Scientist: What surface of the target does the binder cover?

Colleague: It covers a helical patch and a neighbouring loop rich in proline and aromatic residues, on a UBX domain-containing protein from Aspergillus. All structures and binding effects here are inferred by computation, not observed in experiments.

Scientist: The target sequence is: MSSRVVIRFKSIEGFRKNNEQVLKIIKDDTGADNFLAQPSYPPAYLPPPLSQEAIDQLKALDDVDVQIIPEDA

The starting design, an 86-residue minibinder, is: SQEELDAKVKKIMDEVIAEVQAKNKPILENKSLSAKEMLKKGIKVIDKIFAKYFPRLKSLVPKKEIEAFQNVAYMALNHAVKRANQ

Folding the sequences together gives this model.
């Protein structure tokens, strides 16, 4: 089962610290290294649907927020 | 302080974003361009603008962080080109 999410950084330091790992988790789970990114500083990512395992890994990172997009919204 | 530095960097990065968006808007609206041509032109805009701001940014943040944000700009452009050609 996979879910669509919005991934945000809670701070600029969070982006600086965690961006590489965020992109790695997404690539390892989906194969994608190119997907929708909102061009803000810090950025937000709207990747392809992620497994629950990938979501849990992202949520474990400091200053990373994962918002699950409801399927019927 | 780190908070003042972060605010300064954010202000500069917001200028970068605004300039990239302003310069890429006419490219994305040009119906005579193919998706490949739009992407090629948009990448050149991003590269030029990031090179313009690089001396100011280099003194404030690691080069790796500048490159990471430039990659975000490429990702946003790729999606915008796809939307314009769907």

How do they meet?

Colleague: The binder uses its first and third helices. They face I12, R16 and E20 in the target's helical patch, and the loop running from N34 to Y45.

Scientist: The first mutant is V9Y. In the binder's first helix, V9 rests against the target's Y41. What happens?

Colleague: It is predicted to bind much worse. The tyrosine still contacts Y41, so the contacts alone don't explain it, but the ring may be too bulky here.

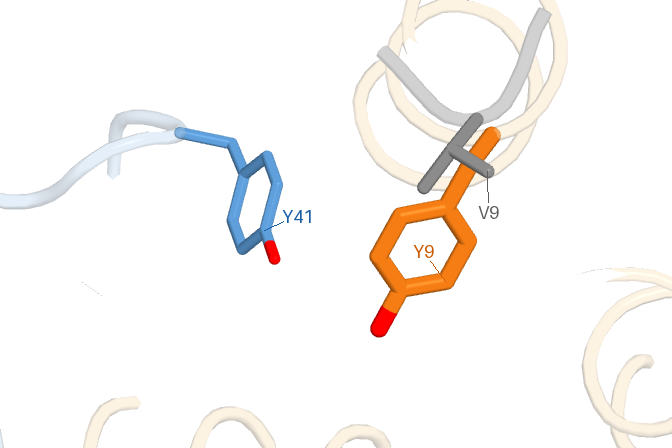
V9Y beside the target's Y41, with the old side chain gray, the new one orange and target residues blue. Dashes in these pictures mark polar contacts in a single prediction; only those that persist from model to model count as bonds in the text.

Scientist: Next come M13L, A68I and M75A together. M13 touches the target's Y41, while in the third helix A68 grazes its F15 and N19, and M75 lies across its F35, A37 and Y45.

Colleague: Predicted binding is greatly reduced. L13 still meets Y41 and I68 settles against F15, but A75 only brushes F35, and the binder's K10 loses its hydrogen bond to the Y41 backbone. Removing methionine's reach across the loop is a plausible cause, though no change is isolated.

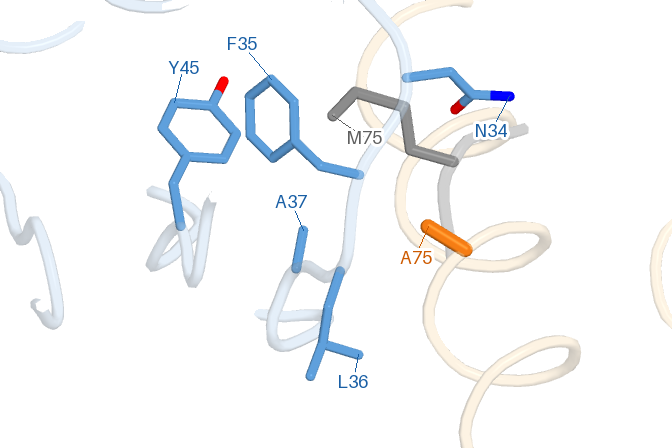
M75A with the target's N34, F35, L36, A37 and Y45.

Scientist: What about Q21G with E65R? Q21 skims the target's P39, and E65 forms a salt bridge with its R16 and a hydrogen bond to its Y41.

Colleague: That mutant ranks lower. G21 makes no lasting contact, and R65 gives up both polar bonds while placing a positive charge beside R16. Repulsion is a likely contributor, and glycine may also loosen the first helix.

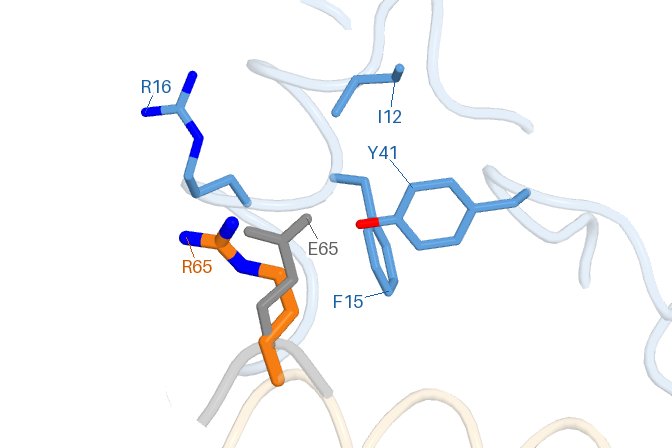
E65R with the target's I12, F15, R16 and Y41.

Scientist: And A76F, where the third-helix alanine touches the target's P39?

Colleague: It is predicted to strengthen binding, and becomes the working design. Phenylalanine keeps P39 and also reaches the target's L36, probably covering nonpolar surface that alanine leaves open.

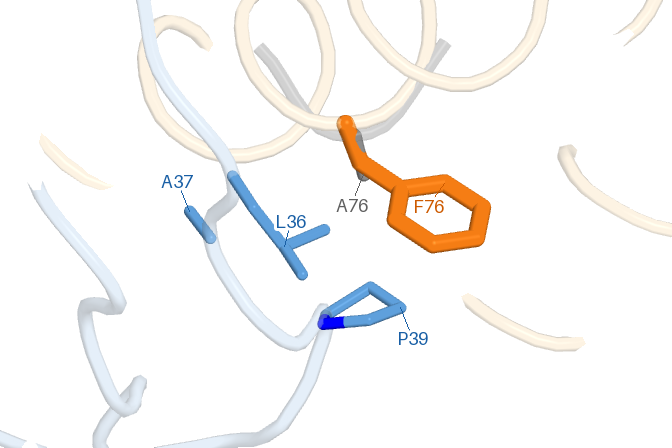
A76F with the target's L36, A37 and P39.

Scientist: Now add V9A, E37Q and K63E. V9 contacts the target's Y41, while the binder's E37 and K63 have no persistent partner on the target.

Colleague: This ranks much higher, and all three changes join the working design. A9 only grazes Y41, and the other two still stay clear of the target. Elsewhere, the binder's D6 picks up its salt bridge with R16 again, and E65 gains contact with F15. A smaller residue at 9 may let the helices seat better, which fits the tyrosine result, but the charge changes could matter too.

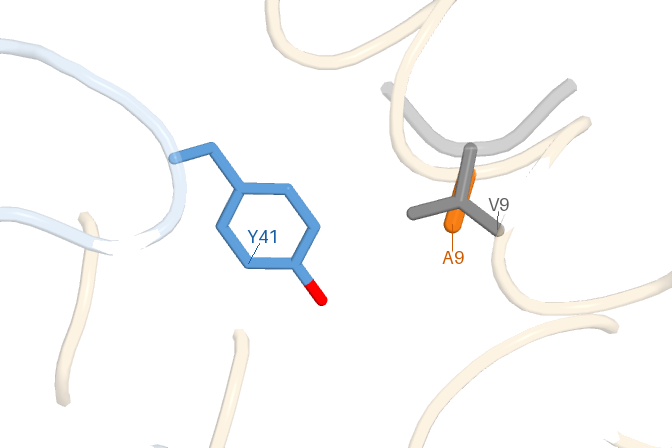
V9A beside the target's Y41.

Scientist: Take K10M, V61A and E65K. K10 hydrogen-bonds to the backbone of the target's Y41, and V61, in a binder loop, brushes R16 and Y41. E65 bonds to both and touches F15.

Colleague: Predicted binding falls sharply, and the mutant cannot be placed reliably on the target, so there are no new contacts to describe. Methionine cannot make lysine's side-chain hydrogen bond, and K65 would face the positive R16. Either could contribute.

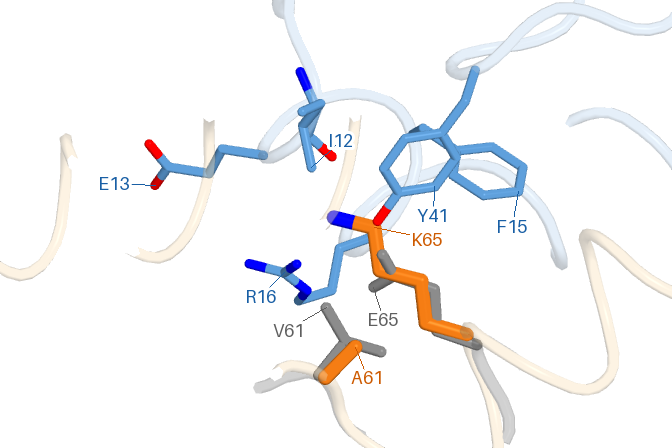
E65K and V61A, overlaid on the earlier design's pose, with the target's I12, E13, F15, R16 and Y41.

Scientist: How about F69M and H79W, both in the third helix? F69 sits against the target's S40 and Y41, and H79 against its L36.

Colleague: The pair is predicted to bind better, and is carried into the working design. M69 keeps Y41 and trades S40 for F15 and P43. W79 stays on L36, while the binder's V72 loses Y45. Flexible methionine may fit between the target's rings better than rigid phenylalanine, though the two changes share the result.

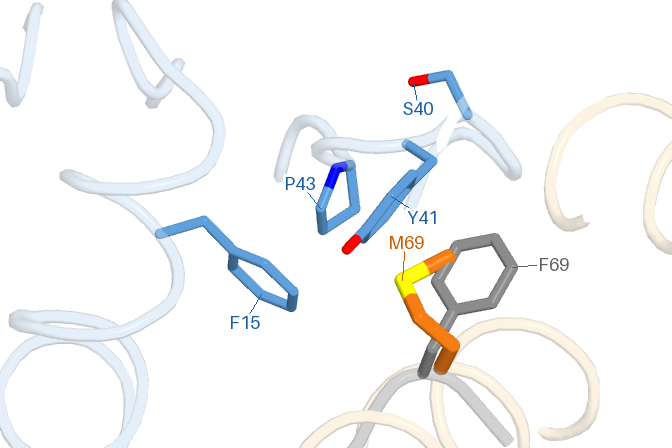
F69M with the target's F15, S40, Y41 and P43.

Scientist: Then W79F alone, at that contact with the target's L36?

Colleague: Predicted binding is essentially unchanged, so W79 stays. Phenylalanine meets L36 too, suggesting that tryptophan's extra size adds little.

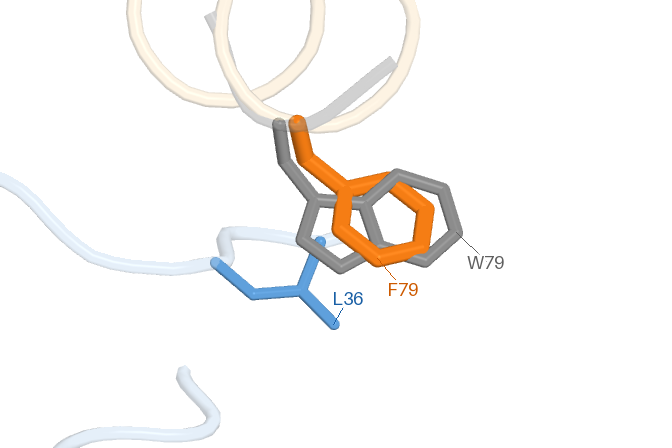
W79F beside the target's L36.

Scientist: Suppose we make M75L and F76L. M75 spans the target's F35, A37 and Y45, and F76 covers its L36 and P39.

Colleague: That is predicted to weaken binding greatly. L75 contacts N34 and F35 but gives up A37 and Y45, and L76 keeps only P39. The binder's D6 also loses its salt bridge. Despite some new contacts elsewhere, the shorter, branched leucines appear to fit this loop less well.

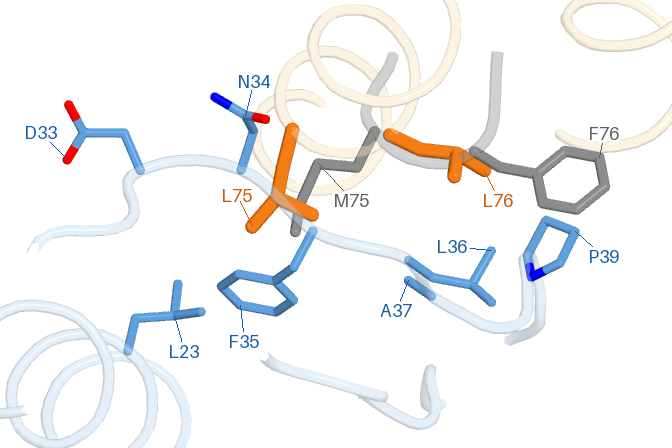
M75L and F76L with the target's L23, D33, N34, F35, L36, A37 and P39.

Scientist: What do D6E and A80D do? D6 touches the target's I12 and pairs with its R16, while A80 has no regular contact.

Colleague: They rank lower. E6 only brushes I12 and makes no salt bridge, and D80 stays off the target. Glutamate keeps the charge, but its extra length may misplace it. Aspartate is also a poor helix former, so D80 may share the cost.

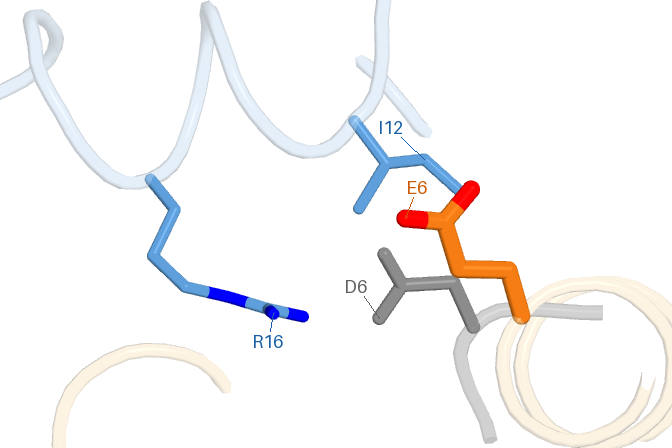
D6E with the target's I12 and R16.

Scientist: And D6E with K10E and M13L? Besides D6's contacts, that involves K10's hydrogen bond to the target's Y41 and M13's contact with the same residue.

Colleague: Predicted binding is far weaker. E6 touches I12, and E10 and L13 both touch Y41, but the salt bridge and hydrogen bond are gone. The binder's M69 also loses P43. Staying in contact seems not to replace those polar bonds, although the leucine may hurt as well.

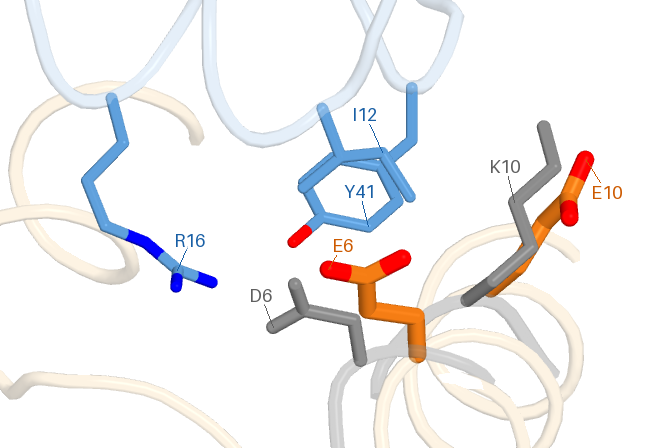
D6E and K10E with the target's I12, R16 and Y41.

Scientist: V72 sits in the third helix against the target's P43. What does V72Y give?

Colleague: A much lower ranking. Tyrosine keeps P43, adds A37 and Y45, and even hydrogen-bonds to Y45. But its binder neighbours suffer: E65 loses its packing against Y41, M69 loses F15 and M75 loses A37. The large ring probably wedges the helix out of position, so new contacts need not mean a better fit.

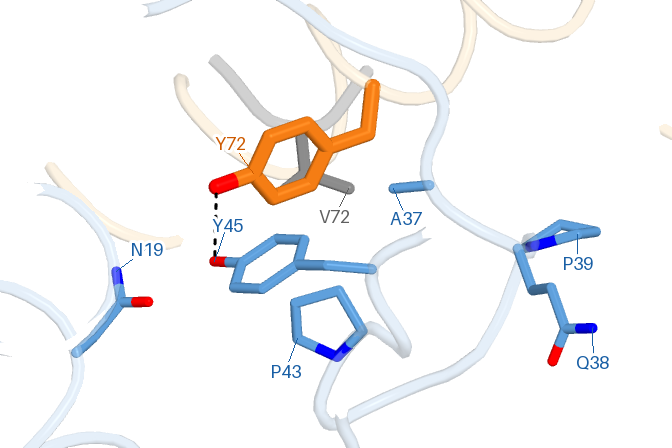
V72Y with the target's N19, A37, Q38, P39, P43 and Y45.

Scientist: Consider N78K with W79N. N78 lightly touches the target's N34, and W79 lies on its L36.

Colleague: The mutant ranks about level with the working design, which stays as it is. K78 still skims N34 and N79 still meets L36, though the binder's F76 loses L36. This end of the helix seems tolerant, even of polar side chains.

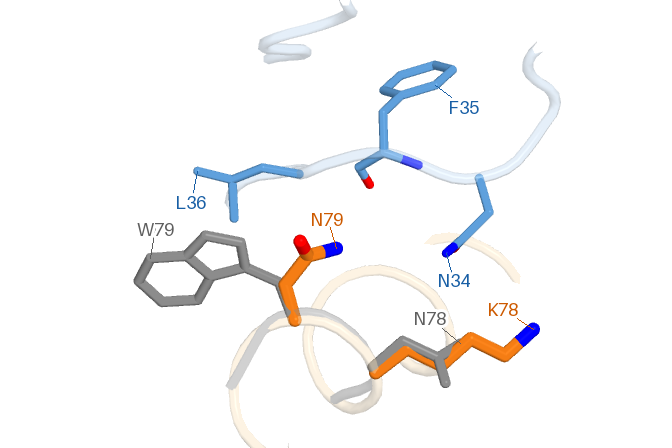
W79N and N78K with the target's N34, F35 and L36.

Scientist: What about M13S by itself, where the methionine leans on the target's Y41?

Colleague: It is predicted to bind far worse. Serine still touches Y41, but the binder's M69 loses F15 and P43. The long nonpolar side chain at 13 probably supports the surrounding packing as well as meeting the tyrosine.

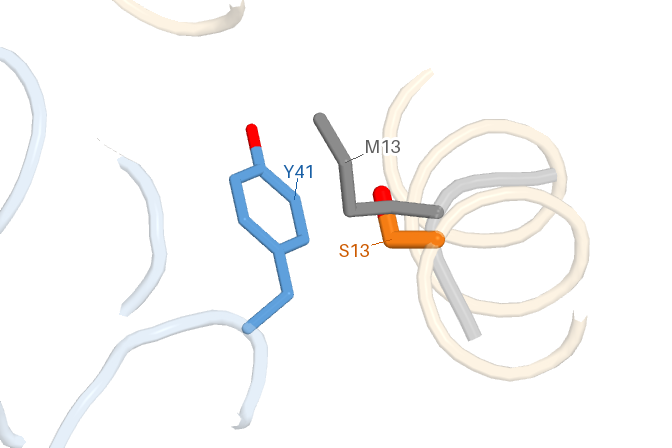
M13S beside the target's Y41.

Scientist: And M69H? That methionine contacts the target's F15, Y41 and P43.

Colleague: Predicted binding is strongly reduced. Histidine keeps F15 and Y41 but misses P43. The binder's K10 loses its hydrogen bond, and M75 loses Y45. A rigid, polar ring seems poorly suited to this nonpolar hollow.

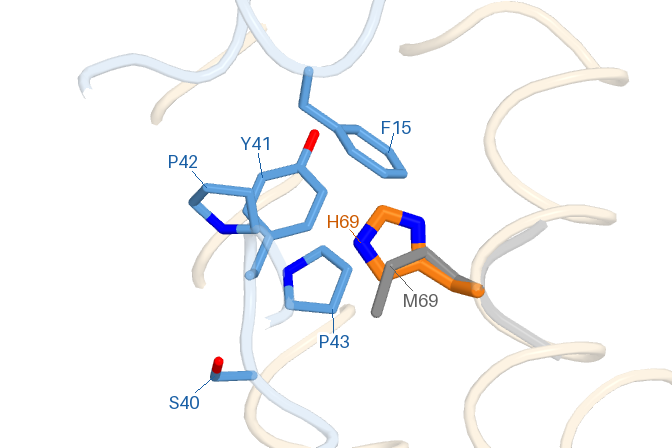
M69H with the target's F15, S40, Y41, P42 and P43.

Scientist: Does histidine behave the same way in F76H, replacing the ring over the target's L36 and P39?

Colleague: Here predicted binding holds about steady, and F76 is kept. H76 retains P39 without L36, while the binder's V72 regains Y45. A flat ring against the proline may be enough, so the L36 contact is probably not the whole reason phenylalanine outranks alanine.

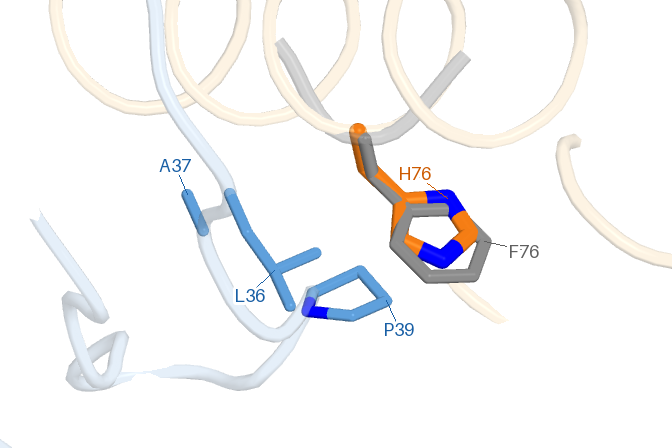
F76H with the target's L36, A37 and P39.

Scientist: Next is M13G with W79M. The old residues touch the target's Y41 and L36, respectively.

Colleague: This ranks far lower, with no dependable placement on the target. Glycine removes the side chain at 13 and tends to destabilize helices. Given the serine result and the tolerance at 79, M13G is the likelier cause.

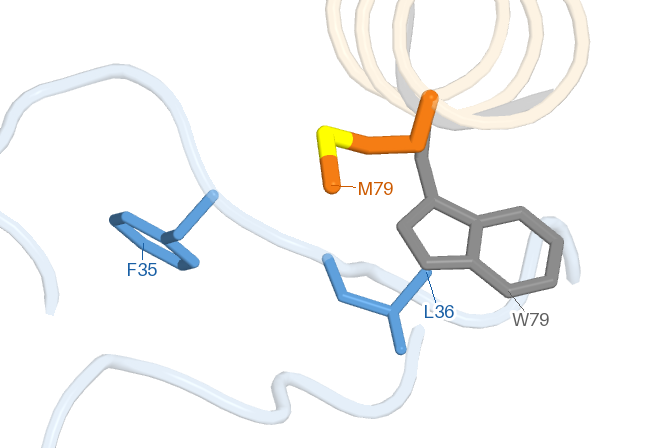
W79M with the target's F35 and L36.

Scientist: How do I17A and F76K fare? I17, in the first helix, contacts the target's P39 and S40, and F76 its L36 and P39.

Colleague: They are predicted to weaken binding. A17 just grazes P39, K76 keeps P39 alone, and the binder's E65 loses its packing against R16. Both changes probably thin the nonpolar cover around the proline, but their effects can't be separated.

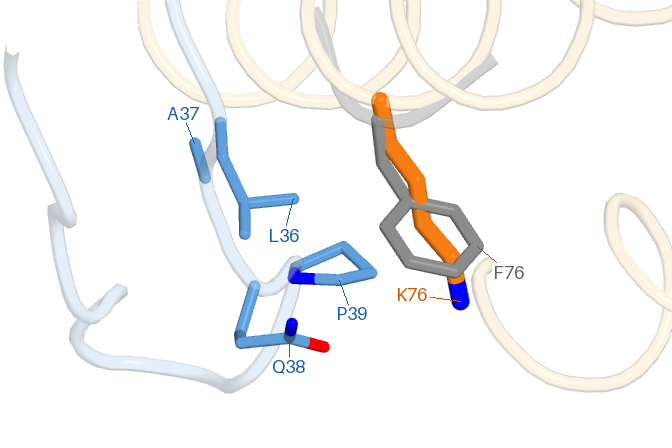
F76K with the target's L36, A37, Q38 and P39.

Scientist: What of V61A with E65L? V61 brushes the target's R16 and Y41. E65 lies against F15, R16 and Y41, with a salt bridge to the arginine and a hydrogen bond to the tyrosine.

Colleague: The mutant is predicted to bind much worse. A61 only skims Y41. L65 touches the same residues as glutamate but can form neither polar bond. Together with the arginine and lysine mutants, that points to a need for the carboxylate, though position 65 never changes alone.

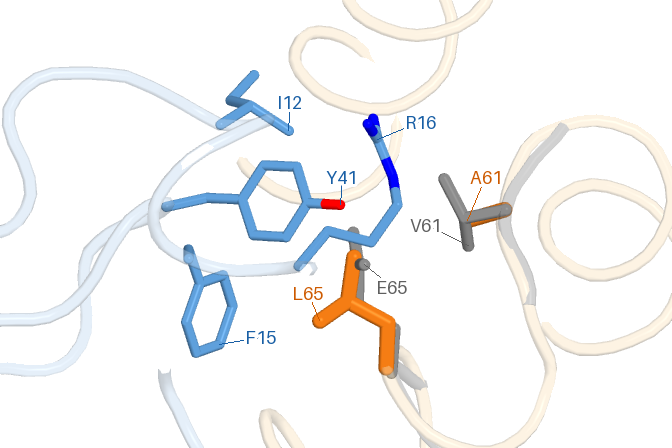
E65L and V61A with the target's I12, F15, R16 and Y41.

Scientist: Which design ranks highest overall?

Colleague: The working design with V9A, E37Q, K63E, F69M, A76F and H79W. It ranks far above the start, and its interface is predicted with confidence.

Its sequence is: SQEELDAKAKKIMDEVIAEVQAKNKPILENKSLSAKQMLKKGIKVIDKIFAKYFPRLKSLVPEKEIEAMQNVAYMFLNWAVKRANQ

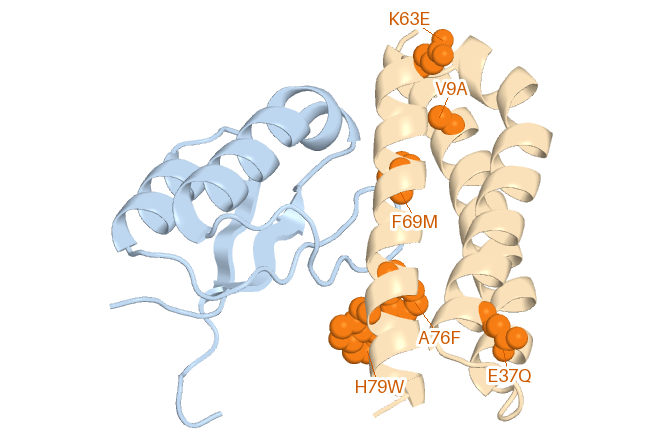
The whole final complex, with the target pale blue, the binder pale orange and the side chains that differ from the start as orange spheres.

Scientist: So what does this target want from a binder?

Colleague: The predictions favor an interface built around the target's R16 and Y41. On the binder, that means aspartate at 6 and glutamate at 65 pairing with R16, with E65 and K10 also hydrogen-bonding to Y41. The binder's K64 pairs with the target's E20, though no mutant tests it.

For packing, they favor methionine at 13 against Y41, at 69 among F15, Y41 and P43, and at 75 across F35, A37 and Y45. The target's P39 suits isoleucine at 17 and a flat ring at 76. Binder positions 9 and 72 look best kept small, while 78 and 79 allow more freedom. The evidence for 6, 10, 17, 65 and 75 comes only from combined changes.

The predictions argue against positive charge facing R16, losing the polar bonds to R16 and Y41, tyrosine at 9 or 72, histidine at 69, and shortening the methionines at 13 and 75.